# Swapping residues in an antibody against a chemoreceptor zinc-binding domain

The target is a chemoreceptor zinc-binding domain-containing protein from Pseudomonadota.

Target sequence: MDFDAAIAAHADWKVNFRIALATHSTVDAQRACSDKICVLGHWLHGEARSKLAGDKTYLQCVEAHRDFHEAAGEVAGAINRRDFQRAADMIDVGSKFHDASMRVAVAVRRLKTLAPA

Starting antibody Fv, with heavy (HC) and light (LC) chains each numbered sequentially: VH: QVQLVESGGGVVRPGRSLRLSCAASGFTDNLYNSNWVRQAPGKGLEWVAYINYDGSDKYYRDSVKGRFTISRDDSKNTLYLQMNSLRTEDTAVYYCARGKYGLSKKTGRPEKDIVWGLGTTVTVSS VL: DIVMTQSPLSLSVTPGEPASISCRSSQSIELADGLIFLDWYLQKPGHSPQLLIYLVSRRASGVPDRFSGSGSGTEYTLKISRVEAEDVGVYYCMQFRRDSTTFGQGTKLEIK

All structures here are predictions, and every change in binding is computed from them rather than measured.

1. The first candidate, LC L55Y, scores far below the starting design. LC Leu55, in CDR-L2, only grazes Val15 and Ile19 on a target helix. Tyrosine may be too bulky there, but the new complex cannot be modelled reliably, so the cause is uncertain.

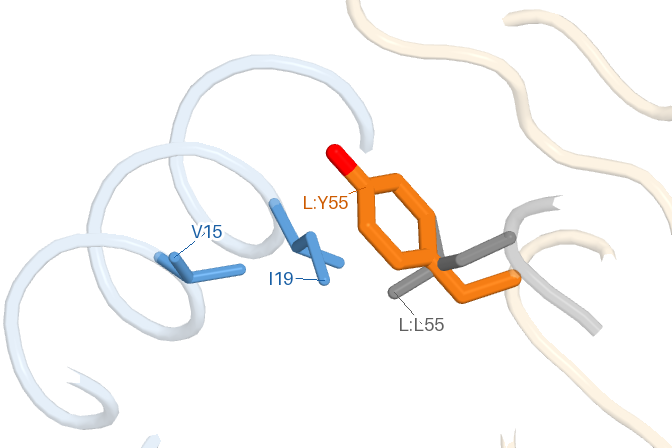
LC L55Y beside target Val15 and Ile19, with the old side chain gray, the new one orange and target residues blue. In every panel, a dashed line is a polar contact in that particular model; the text follows the consensus of the predictions, so the two can differ.

2. With LC G34E/L35Y in CDR-L1, predicted affinity decreases sharply from the start. LC Gly34 makes no lasting contact, while LC Leu35 rests against target Arg18 and Ile19. Disturbing that fit or losing glycine's flexibility could hurt, but no dependable structure emerges and neither swap can be singled out.

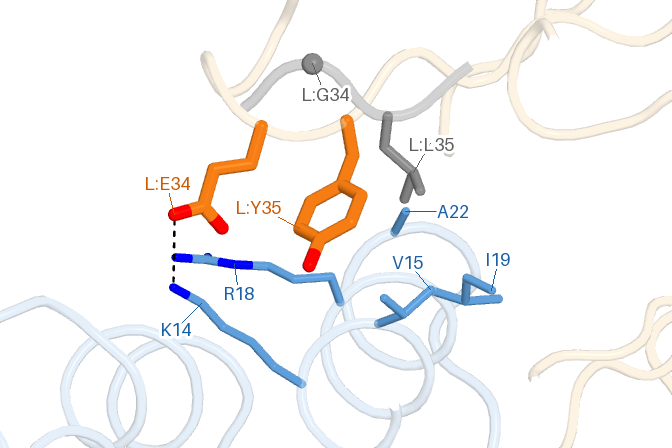
LC G34E/L35Y with target Lys14, Val15, Arg18, Ile19 and Ala22.

3. HC D57E is a better predicted binder than the starting design. In CDR-H2, aspartate already hydrogen-bonds to target His24. Glutamate keeps that bond, lies against the histidine and adds a salt bridge to target Arg82, probably because its extra methylene carries the charge farther. This becomes the best design so far.

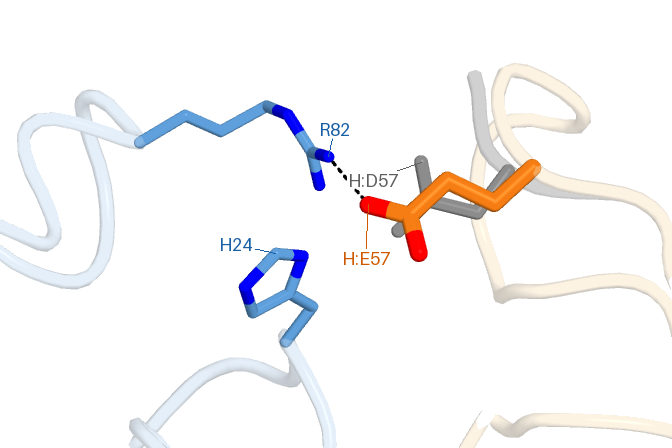
HC D57E with target His24 and Arg82.

4. HC S104W/R109L, in CDR-H3, scores below the best design so far. The backbone of HC Ser104 hydrogen-bonds to target Arg31, which tryptophan merely brushes. HC Arg109 sits against target Ala9 and pairs with target Asp12, whereas the uncharged leucine finds no stable partner. Either loss could account for the decline.

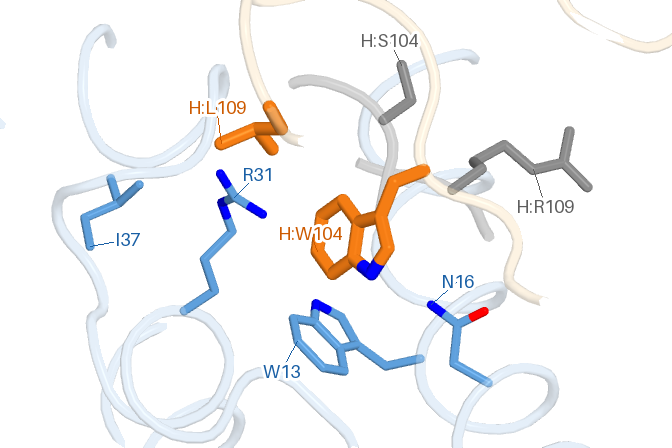
HC S104W/R109L near target Trp13, Asn16, Arg31 and Ile37, with the old binder overlaid on the new pose.

5. LC F37Y is a much poorer predicted binder. The CDR-L1 phenylalanine covers target Ile19, Ala22 and Thr23, while tyrosine keeps only the first two. LC Asp33 also loses its salt bridge to target Arg18, and LC Leu35 its contact with target Ile19. This largely nonpolar patch seems unable to accept the hydroxyl without unsettling the loop.

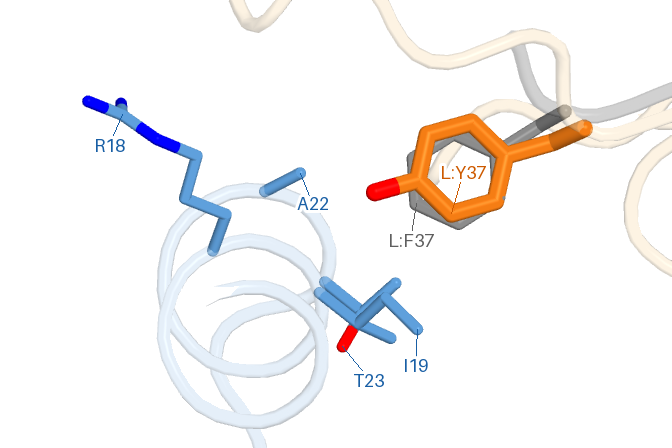
LC F37Y with target Arg18, Ile19, Ala22 and Thr23.

6. Predicted affinity decreases steeply with HC Y53V/Y101V. HC Tyr53 lies across target Ser25 and Thr26 and hydrogen-bonds to target Arg82, but valine reaches only Thr26. HC Ser56 and Glu57 also let go of Arg82, although HC Tyr50 gains a bond to the target Thr23 backbone. At HC 101, both residues contact target Ile19. The losses cluster in CDR-H2, but either swap may contribute.

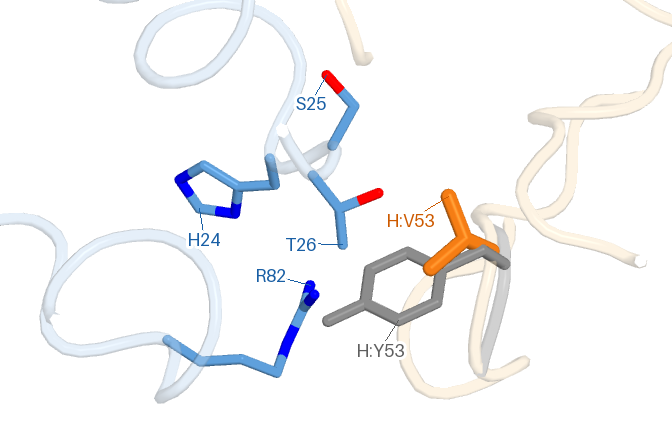
HC Y53V with target His24, Ser25, Thr26 and Arg82.

7. The candidate HC N33Q/LC D33E scores above the best design so far. In CDR-H1, asparagine hardly reaches target Thr23 and Ser25, while the longer glutamine hydrogen-bonds to the Thr23 backbone. HC Asn52 gains a bond to the target His24 backbone too. LC Glu33 keeps aspartate's packing and salt bridge with target Arg18, but lacks its backbone bond here and approaches the like-charged target Asp92. The swaps' separate effects are unknown, and both carry forward.

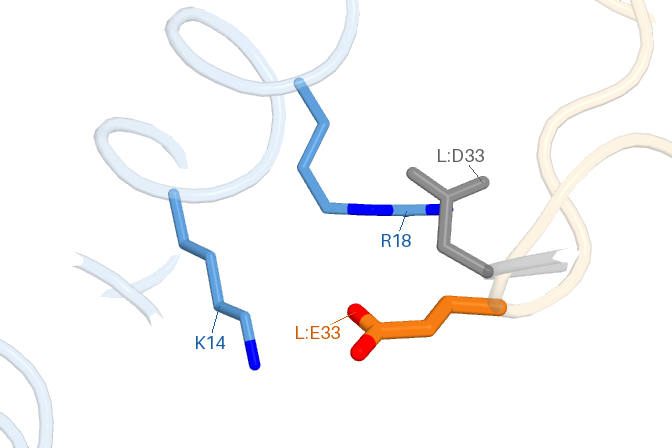
LC D33E with target Lys14 and Arg18.

8. HC Y53L gives a poorer predicted binder. Tyrosine spans target Ser25 and Thr26, whereas leucine meets only Ser25. The HC Asn52 bond to target His24 and the HC Leu103 contact with target Asp12 disappear, though LC Arg58 gains a salt bridge to Asp12. As with valine, an aliphatic side chain appears to cover this target loop less well than a flat ring.

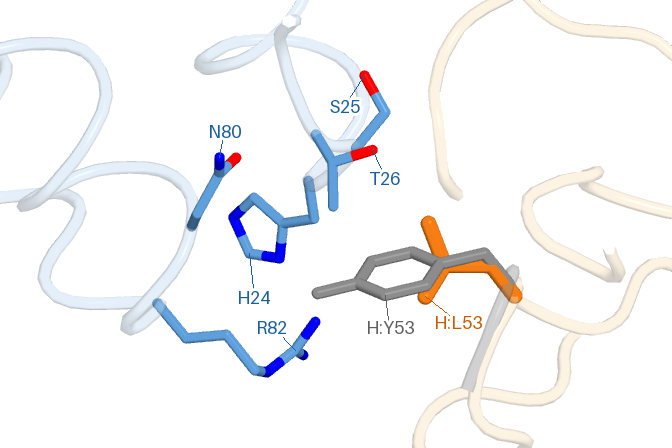
HC Y53L with target His24, Ser25, Thr26, Asn80 and Arg82.

9. HC G108Y leaves predicted affinity about the same. The CDR-H3 glycine skims target Ala9 and Asp12. Tyrosine nestles among target Ala9, His10, Trp13, Arg31, Cys38 and His69, hydrogen-bonding to His69 and, through backbone, to target Asn16. Its neighbors gain contacts too, but HC Gln33 releases target Thr23 and HC Leu103 leaves Asp12. Gains and losses may cancel, and glycine stays.

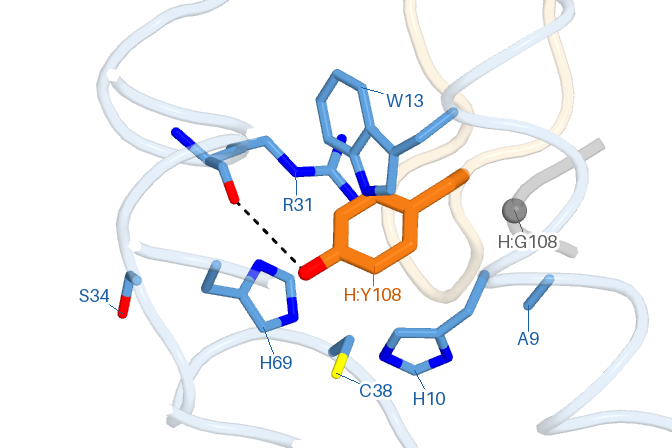
HC G108Y with target Ala9, His10, Trp13, Arg31, Cys38 and His69.

10. With HC P110L, predicted affinity increases greatly. The CDR-H3 proline rests on target Asp12 and Val15. Leucine stretches along target Asp12, Asn16 and Ile19 and makes a backbone hydrogen bond to Asp12, plausibly through the amide hydrogen that proline lacks. HC Arg109 settles onto target Ala8 and Ala9, and LC Arg58 pairs with Asp12, although HC Ser56 loses its bond to target Arg82. The swap is kept.

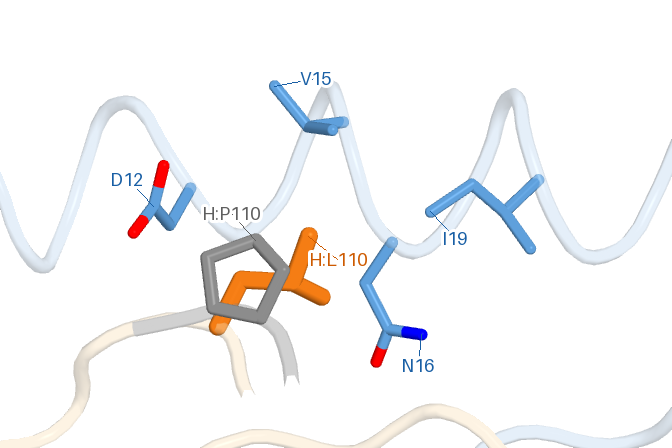
HC P110L with target Asp12, Val15, Asn16 and Ile19.

11. HC K105P/LC R98P scores level with the best design so far. Lysine and proline at HC 105 both just brush target Arg31. In CDR-L3, proline retains arginine's contact with target Thr23 but gives up packing and hydrogen bonding with target His24. The HC Glu57 bridge to target Arg82 also goes, as do backbone bonds from HC Leu103 and Ser104 to Arg31. The contacts do not explain this tolerance, and neither swap is adopted.

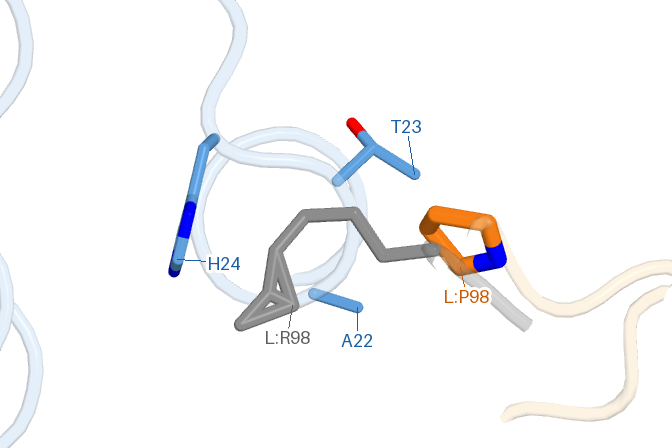
LC R98P with target Ala22, Thr23 and His24.

12. LC R98F is about as good a predicted binder as the best design so far. Phenylalanine trades arginine's contacts with target Thr23 and His24 for a glancing touch on target Ala22, and HC Tyr53 loses its bond to target Arg82. LC Arg98 stays, though both replacements suggest that its bond to His24 contributes little.

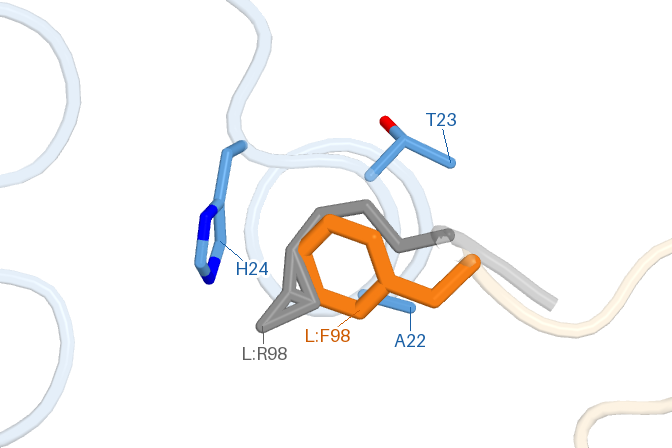
LC R98F with target Ala22, Thr23 and His24.

13. Predicted affinity is essentially unchanged by HC E57D. The restored aspartate scarcely reaches target His24 and Arg82, giving up glutamate's hydrogen bond and salt bridge, and HC Tyr53 also releases Arg82. Glutamate helped in candidate 3, so the swaps adopted since may have made it dispensable. It nevertheless remains.

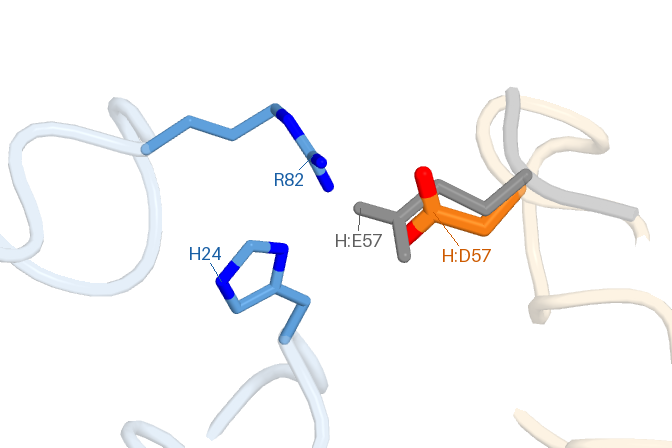
HC E57D with target His24 and Arg82.

14. HC S56G scores about the same as the best design so far. This CDR-H2 serine now only grazes target Arg82, and glycine makes no persistent contact, so there is probably little to lose. Serine is retained.

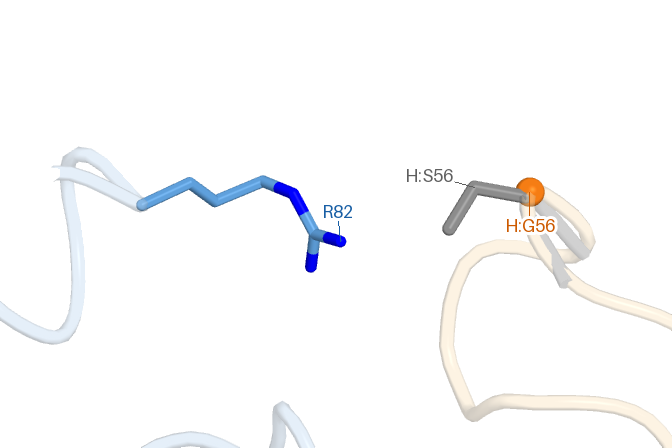
HC S56G with target Arg82.

The best design overall is candidate 10, carrying HC N33Q/D57E/P110L and LC D33E. It is a far better predicted binder than the start, with a confidently modelled interface.

Final sequence: VH: QVQLVESGGGVVRPGRSLRLSCAASGFTDNLYQSNWVRQAPGKGLEWVAYINYDGSEKYYRDSVKGRFTISRDDSKNTLYLQMNSLRTEDTAVYYCARGKYGLSKKTGRLEKDIVWGLGTTVTVSS VL: DIVMTQSPLSLSVTPGEPASISCRSSQSIELAEGLIFLDWYLQKPGHSPQLLIYLVSRRASGVPDRFSGSGSGTEYTLKISRVEAEDVGVYYCMQFRRDSTTFGQGTKLEIK

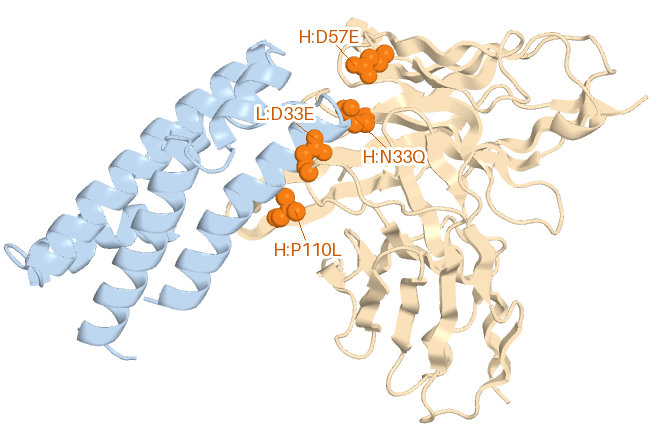
The final complex, with the target pale blue, the binder pale orange and side chains that differ from the start as orange spheres.

Along the target helix, the predictions favor nonpolar side chains around Ile19: leucine at HC 110, the clearest single gain, and phenylalanine at LC 37, joined by LC Leu35 and HC Tyr101. Complementary charges flank them, with HC Arg109 and LC Arg58 facing target Asp12 and an acidic LC 33 beside target Arg18.

Around target Thr23 to Thr26 and Arg82, they favor tyrosine at HC 53 among polar partners: HC Gln33 and Asn52 for the target backbone, and HC Asp54 and an acidic HC 57 near Arg82. HC 56, 105 and 108 and LC 98 tolerate the swaps tried, so extra contacts alone need not raise predicted affinity.

The predictions argue against tyrosine at LC 37 or 55, aliphatic replacements for HC Tyr53, and the pairs LC G34E/L35Y and HC S104W/R109L.